Recognition of a Myb-like domain by a nanobody

The target is a Myb-like domain-containing protein, represented here by what may be a single domain of it. The binder is a nanobody of 113 residues. Every structure and binding outcome described is a computational prediction, with no measurement behind it.

The target sequence is MKCKSGFSKENLETYEVDGIKYRKSNHRMIYNPEFHENHGKKWSEEDKAYLVQMRPAMKWADLSLALGRTHDVCADKYYELKKQGKLEYYKNLEA

The starting nanobody is QVQLQESGGGLVQAGGSLRLSCAASGNTSSIKNMGWYRQAPGKEREFVAAISRSGNAKYADSVKGRFTISRDNAKNTVYLQMNSLKPEDTAVYYCASAPDVYWGQGTQVTVSS

Predicted starting complex, target first:
């Protein structure tokens, strides 16, 4: 398993379970257009609210599938909103 | 201070349908999203569907096209219409609220072949 520390992780190896590929270093699903339909799209206010409101009840893997974005993208967005002090705003947003 | 009560579970043959209900009581104004989760024996609980107060729904891929979540805000009740049921859908189904998380007690759904 090759995982570089620091600013980014590089996924050098993958494995499959039931035809779905995962990264060996962190066991997260590799980008797959069947599951990640919103890949590359801007985050709507609705999806940011969903992410923040549902995070206490949902595992990252489930949020990833519900939002149609990889685990890494969802987690990065959540942390970005937290760093910006926006968690309370989206927690209460009616969307 | 939010209580959730599921109902509508039962035994149904493969290909059949069931409709689950989740009635919320207590401080329901704090609920922004409600969702359904399920847990089969020996497996982790997994997301099934969720619906926002505005009616925006999201689904797990495994149920998309077969299950429909809806809500009646006047009754503080969320429904899960489950069609084309498969034995793999057999589980205890739980309702949960968010972002302040409360769980119901669960309702058993058993799909026989």
């Amino acid at each position: 398993m090759k995982c570089k520390s620091g600013f980014s992780k590089e996924n050098l190896e993958t494995y499959e379970v039931d035809g779905i590929k995962y990264r060996k270093s962190n066991h997260r699903m590799i980008y797959n257009p069947e599951f990640h339909e919103n890949h590359g799209k801007k985050w709507s206010e609705e999806d940011k609210a969903y992410l923040v409101q549902m995070r206490p009840a949902m595992k990252w893997a489930d949020l990833s599938l519900a939002l149609g974005r990889t685990h890494d993208v969802c987690a990065d967005k959540y942390y970005e909103l937290k760093k910006q002090g926006k968690l309370e705003y989206y927690k209460n947003l009616e969307a | 201070q939010v209580q959730l009560q599921e109902s509508g579970g039962g035994l149904v043959q493969a290909g059949g349908s069931l409709r689950l209900s989740c009635a919320a009581s207590g401080n329901t104004s704090s609920i922004k999203n409600m969702g359904w989760y399920r847990q089969a024996p020996g497996k982790e609980r997994e997301f099934v569907a969720a619906i926002s107060r505005s009616g925006n729904a999201k689904y797990a891929d495994s149920v998309k096209g077969r299950f429909t979540i809806s809500r009646d805000n006047a009754k503080n009740t969320v429904y899960l219409q489950m069609n084309s049921l498969k034995p793999e859908d057999t589980a205890v189904y739980y309702c949960a609220s968010a972002p302040d998380v409360y769980w119901g007690q669960g309702t058993q759904v058993t799909v026989s072949s």

Numbering runs sequentially along each chain and follows no antibody scheme. The site on the target includes a helical stretch from Glu46 to Met54, the loop from Pro56 to Lys59, the helical residues Ala66 and Leu67, and the end of the chain from Lys91 to Ala95. The nanobody meets it with all three CDR loops and part of its framework. Substitutions are always in the nanobody, and each design is made from the current lead, the best design up to that point.

The first design combines Arg53Thr and Ala98Lys. Arg53, in CDR2, forms a salt bridge with the target's Glu94, while Ala98, in CDR3, grazes the target's Gln53 and Met54. The predicted effect is a sharp reduction in binding, and no reliable complex emerges. A long, charged lysine may be hard to house beside the methionine, though either substitution could be responsible.

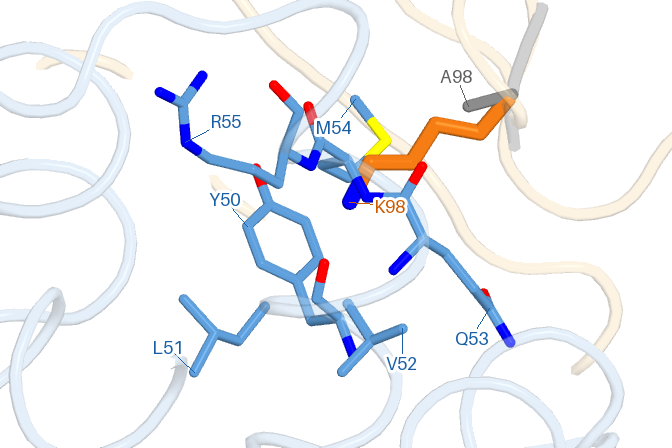
Ala98Lys overlaid on the lead's pose near the target's Tyr50, Gln53 and Met54, with the old side chain gray, the new one orange and target residues blue. The close-ups each come from a single predicted structure, whose polar contacts are dashed; the text follows the consensus of the predictions, so the two can differ.

Pro99Thr replaces a CDR3 proline that rests against the target's Gln53 and Lys91. In the model, this variant engages the target far less strongly than the current lead, with no well-defined pose. Proline restricts its own backbone, so it probably shapes the loop as well as supplying a contact surface.

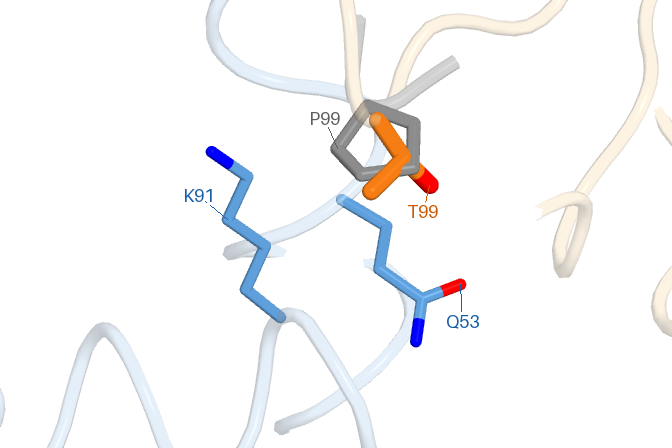
Pro99Thr with the target's Gln53 and Lys91.

Lys32Arg and Val101Arg come next. Lys32, in CDR1, lies against the target's Gln53 and Asn92 and pairs with its Glu94, and Val101, in CDR3, covers the target's Pro56 and Ala57. The pair appears highly unfavorable to predicted binding and yields no dependable structure. Position 32 keeps its charge, so suspicion falls more on the arginine placed against a nonpolar patch.

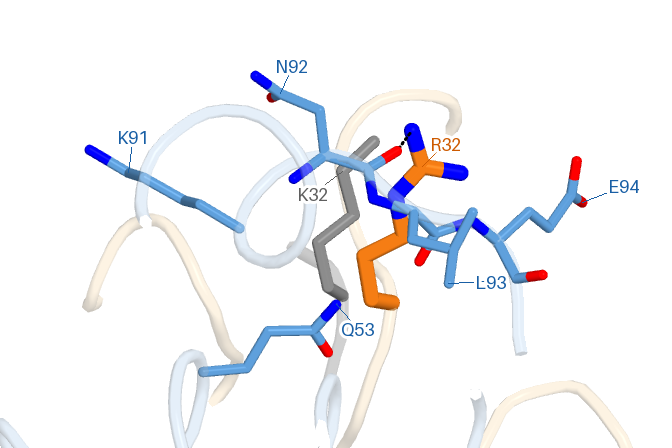
Lys32Arg with the target's Gln53, Asn92 and Glu94.

Arg53Gln with Pro99Tyr alters both the salt bridge to the target's Glu94 and the ring lying on its Gln53 and Lys91. One would expect this variant to bind much more weakly than the current lead, and its placement is uncertain. Losing the proline could be explanation enough.

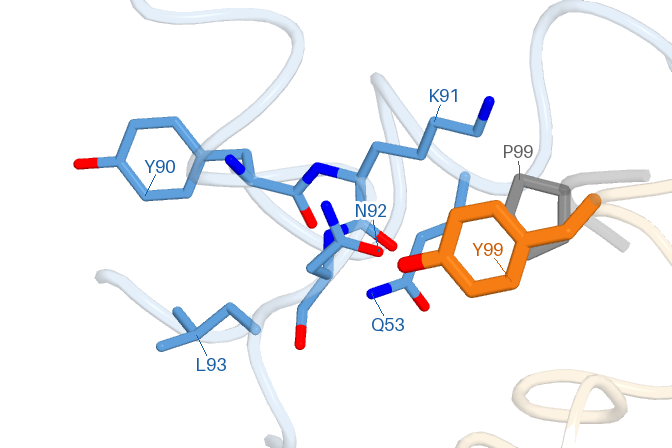
Pro99Tyr overlaid on the lead's pose near the target's Gln53, Tyr90 and Lys91.

Arg53Leu with Pro99Gly changes the same two contacts, using a nonpolar residue and a flexible one. In a word, the prediction is worse, and by a wide margin. No convincing complex forms. Glycine adds no bulk, which suggests that crowding alone does not explain the trouble at position 99.

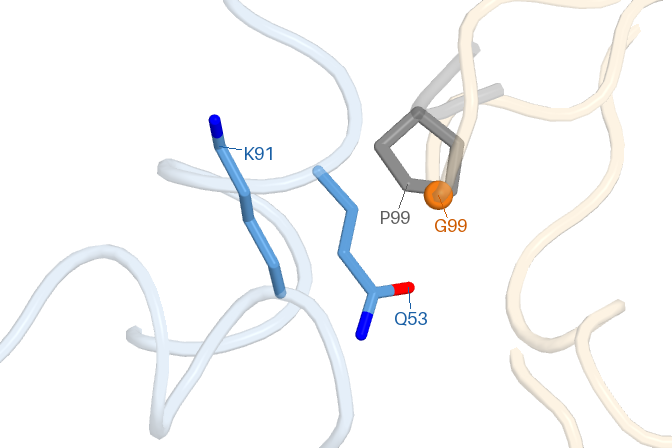
Pro99Gly with the target's Gln53 and Lys91.

Asp100Ser removes the CDR3 carboxylate that pairs with the target's Lys91. Introducing it lowers the predicted affinity. The serine makes no lasting contact with the target, presumably because a short, neutral side chain cannot stand in for the ion pair.

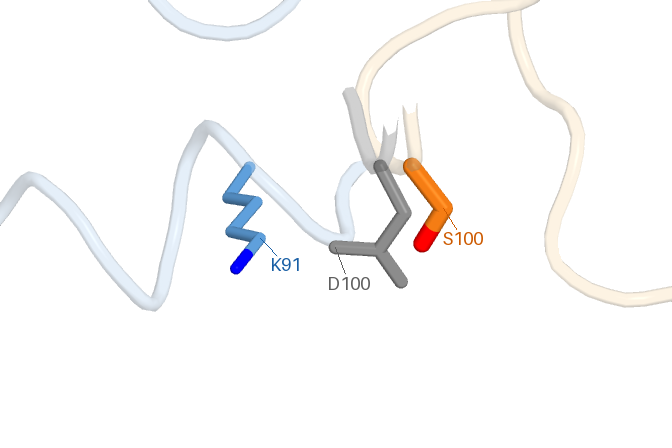
Asp100Ser with the target's Lys91.

Arg53Ser and Lys58Arg both lie in CDR2. Arg53 pairs with the target's Glu94, while Lys58 pairs with its Asp47 and leans on its Tyr50 and Ala66. Together the substitutions improve predicted binding, and this design becomes the current lead. Ser53 hydrogen-bonds to the target's Glu94, so a salt bridge from this position is dispensable. Arg58 keeps the contacts with the target's Asp47 and Tyr50, where its flat, charged guanidinium may suit an acid next to an aromatic ring. The share due to each change is unknown.

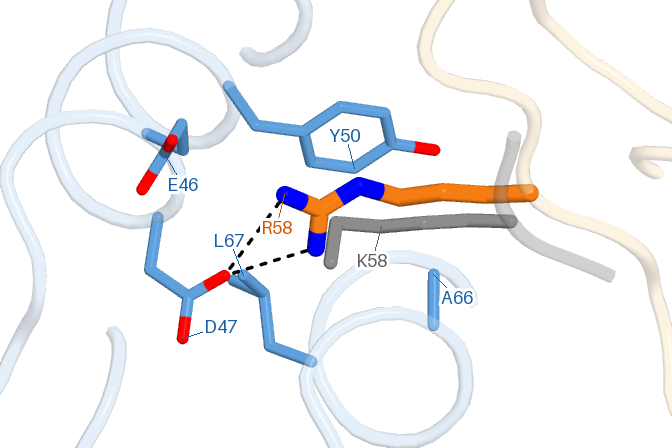
Lys58Arg with the target's Glu46, Asp47, Tyr50 and Ala66.

Pro99His puts an imidazole where proline meets the target's Gln53 and Lys91. The variant is modelled as engaging the target much less strongly than the current lead, and it finds no clear pose. A side-chain ring apparently cannot replace one that closes onto the backbone.

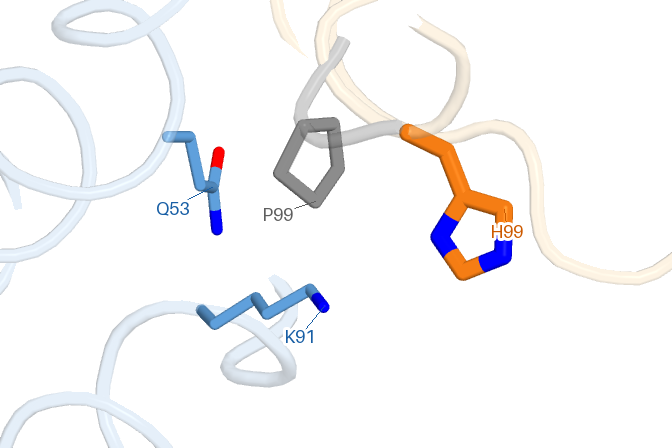
Pro99His overlaid on the lead's pose near the target's Gln53 and Lys91.

Ala98Thr and Asp100Trp enlarge two CDR3 residues, one brushing the target's Gln53 and Met54, the other paired with its Lys91. The combination seems strongly unfavorable to computed binding, leaving no trustworthy structure. The loss of the acid probably contributes, and added bulk on both sides of the proline may compound it.

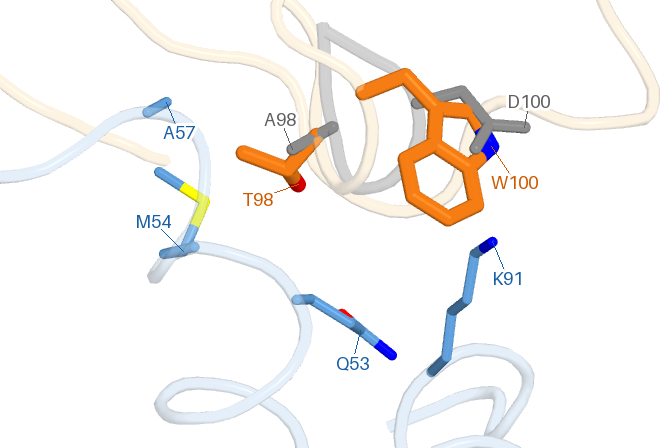
Ala98Thr and Asp100Trp overlaid on the lead's pose near the target's Gln53, Met54 and Lys91.

Arg58Tyr exchanges the residue that pairs with the target's Asp47 and lies on its Tyr50. This variant would be expected to bind more weakly than the current lead. The tyrosine hydrogen-bonds to the target's Asp47 and touches its Tyr50 and Ala66, and the nanobody's Ser54 gains a hydrogen bond to the backbone of the target's Ala95. Evidently these do not make up for a positive charge beside the acid.

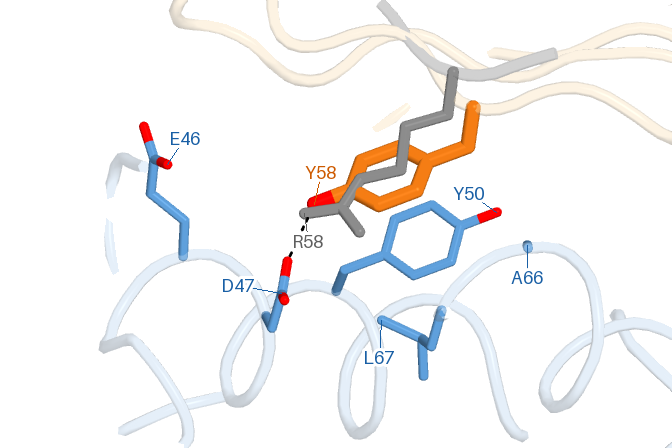
Arg58Tyr with the target's Glu46, Asp47, Tyr50 and Ala66.

Arg58Lys returns the original residue to that same contact, and Val101Ile enlarges the side chain over the target's Pro56 and Ala57. The computed verdict, in a word, is worse. Lys58 keeps the salt bridge and reaches the target's Tyr50 and Ala66, while Ile101 touches what valine did, so the contacts do not explain the decline. It is consistent with a preference for arginine, but the isoleucine could be the cause.

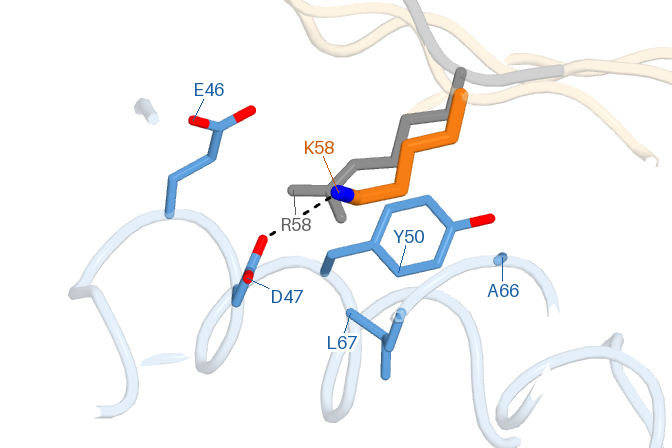
Arg58Lys with the target's Glu46, Asp47, Tyr50 and Ala66.

Asn56Phe and Val101Gly replace a CDR2 residue that hydrogen-bonds to the backbone of the target's Ala95 and the valine covering its Pro56 and Ala57. Introducing them greatly lowers the predicted affinity, and the pose becomes uncertain. Phenylalanine has no polar group to offer and glycine no side chain to pack, so either could be at fault.

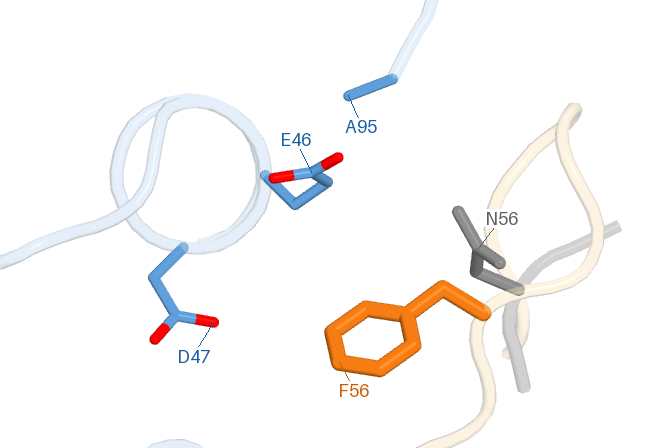
Asn56Phe with the target's Glu46, Asp47 and Ala95.

Ser54Val and Ala98Leu add nonpolar bulk where CDR2 touches the target's Ala95 and where CDR3 skims its Gln53 and Met54. Their predicted effect is to improve binding, and the design becomes the current lead. Val54 lies against the target's Glu94 and Ala95, and Leu98 against its Gln53, Met54 and Pro56. The nanobody's Phe47 and Ala50 now also reach the target's Met54, and its Tyr37 hydrogen-bonds to the backbone of the target's Ala57. A snugger fit around the methionine is a plausible reason, although neither substitution is tested alone.

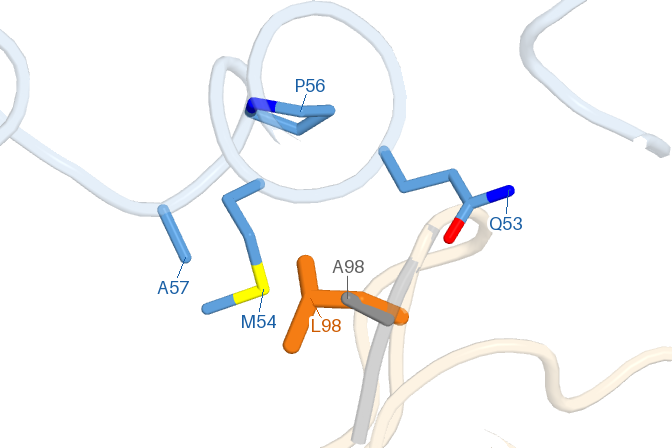
Ala98Leu with the target's Gln53, Met54, Pro56 and Ala57.

Ala50Met and Leu98Val change two residues that flank the target's Met54, the leucine also touching its Gln53 and Pro56. The variant is predicted to engage the target far less strongly than the current lead, with no credible complex. Methionine may overfill the space at position 50, or valine, which branches close to the backbone, may sit poorly in CDR3.

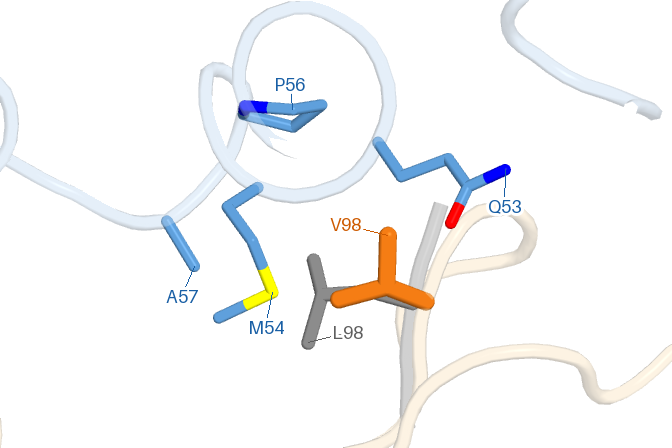
Leu98Val overlaid on the lead's pose near the target's Gln53, Met54 and Pro56.

Asn33Arg lengthens a CDR1 residue that hydrogen-bonds to the target's Gln53 and touches its Met54. In the model this substitution is favorable to binding, and it joins the current lead. Arg33 retains both contacts, lies against the target's Tyr50 and adds a hydrogen bond to the backbone of its Ala95. The gain belongs to this one change and probably comes from reach, since a single side chain now links the helix to the end of the target chain.

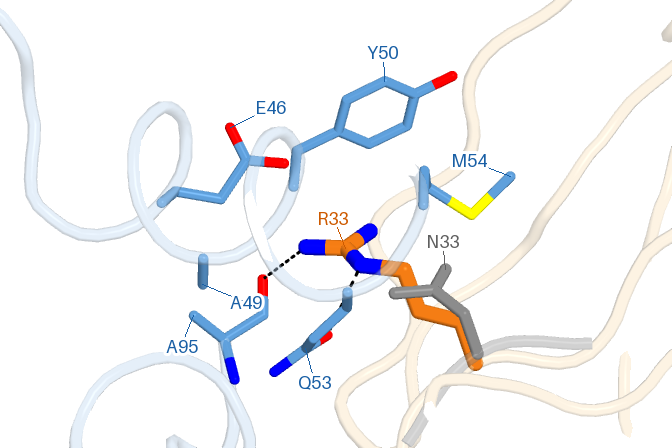
Asn33Arg with the target's Tyr50, Gln53, Met54 and Ala95.

Ser52Leu and Asn56Thr both affect CDR2. Ser52 only just meets the target's Ala95, while Asn56 bonds to that residue's backbone and touches the target's Glu46. One would expect much weaker binding than with the current lead, and no firm pose is found. Leucine may crowd the end of the target chain, or threonine may be too short to keep the hydrogen bond.

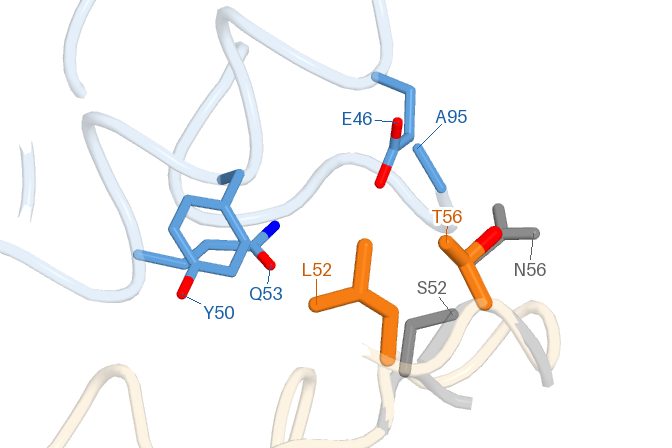
Ser52Leu and Asn56Thr overlaid on the lead's pose near the target's Glu46, Tyr50 and Ala95.

Ser52Leu, at that glancing contact with the target's Ala95, is next paired with Pro99Ser, beside its Gln53 and Lys91. Summed up briefly, the prediction is much worse, again without a reliable structure. Because the proline is lost too, this says little about the leucine.

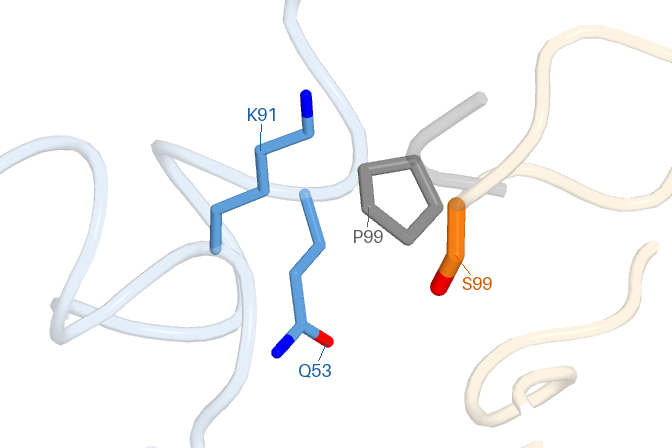
Pro99Ser overlaid on the lead's pose near the target's Gln53 and Lys91.

Lys32Arg with Leu98Ala alters the lysine that contacts the target's Gln53, Asn92 and Glu94 and trims the leucine on its Gln53 and Met54. Introducing both keeps the predicted affinity about the same, and the current lead stands. Arg32 keeps its packing but trades the salt bridge for a hydrogen bond to the backbone of the target's Asn92. Ala98 makes only slight contact, the nanobody's Tyr37 and Trp103 lose interactions with the target's Ala57, and its Phe47 picks up the target's Asp62. The changes may offset each other, or both may matter little. Either way, leucine is not essential, and Val101Arg looks the likelier culprit in the earlier pairing with Lys32Arg.

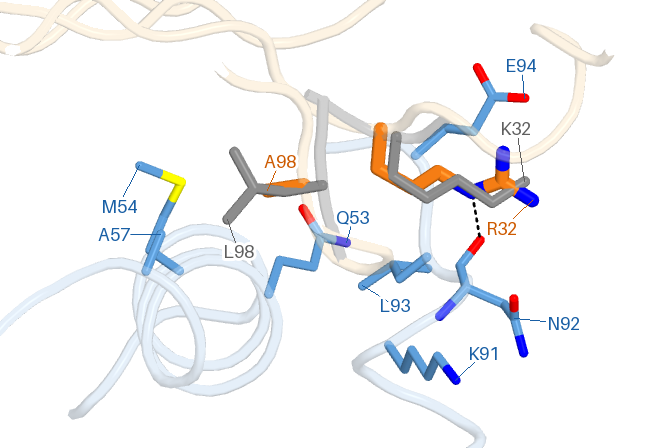
Lys32Arg and Leu98Ala with the target's Gln53, Met54, Asn92 and Glu94.

Ser53Thr and Leu98Pro replace the serine bonded to the target's Glu94 and the leucine against its Gln53 and Met54. The computed effect is a large reduction in binding. Thr53 preserves the hydrogen bond, but Pro98 retains only the methionine contact, and the nanobody's Trp103 leaves the target's Ala57. A second consecutive proline may distort CDR3, although the threonine cannot be cleared.

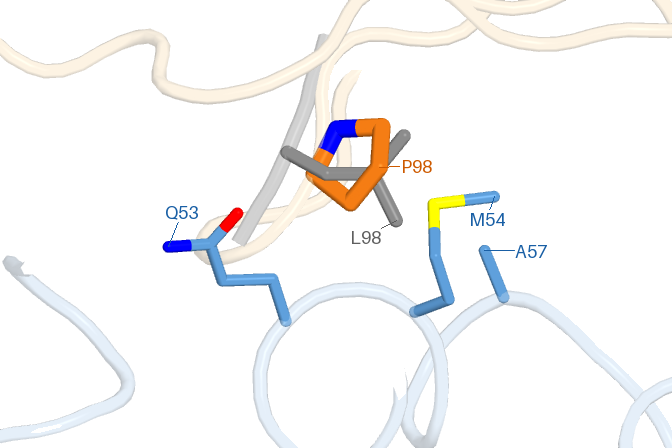
Leu98Pro with the target's Gln53, Met54 and Ala57.

The best design overall carries Asn33Arg, Arg53Ser, Ser54Val, Lys58Arg and Ala98Leu. It is predicted to bind far better than the starting nanobody, and its interface is modelled with confidence.

Its sequence is QVQLQESGGGLVQAGGSLRLSCAASGNTSSIKRMGWYRQAPGKEREFVAAISSVGNARYADSVKGRFTISRDNAKNTVYLQMNSLKPEDTAVYYCASLPDVYWGQGTQVTVSS

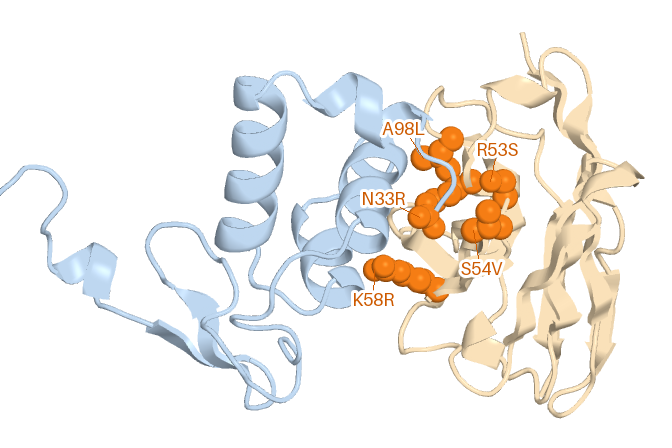
The whole final complex, with the target pale blue, the nanobody pale orange and the side chains that differ from the start shown as orange spheres.

For this target, the predictions favor a nonpolar center bordered by matched charges and hydrogen bonds. The nanobody's Phe47, Ala50 and Leu98 surround the target's Met54, while its Tyr37, Val101 and Trp103 cover the target's loop from Pro56 to Met58. The best-supported choices in the nanobody are a long hydrogen-bond donor, arginine, at 33, proline at 99, an acid at 100 facing the target's Lys91, and a positive charge at 58. Arginine is probably the best residue there, pairing with both Glu46 and Asp47 of the target in the final model. At the end of the target chain, the favored arrangement has lysine or arginine at the nanobody's position 32, with Ser53, Val54 and Asn56, while its framework Glu44 pairs with the target's Lys59.

The predictions argue most clearly against replacing the nanobody's Pro99 or removing the charge at its positions 58 or 100. On evidence from paired substitutions only, they also discourage larger residues at 50 and 52, replacing Asn56 or Val101, and lysine, threonine, valine or proline at 98, where leucine and alanine are both accommodated.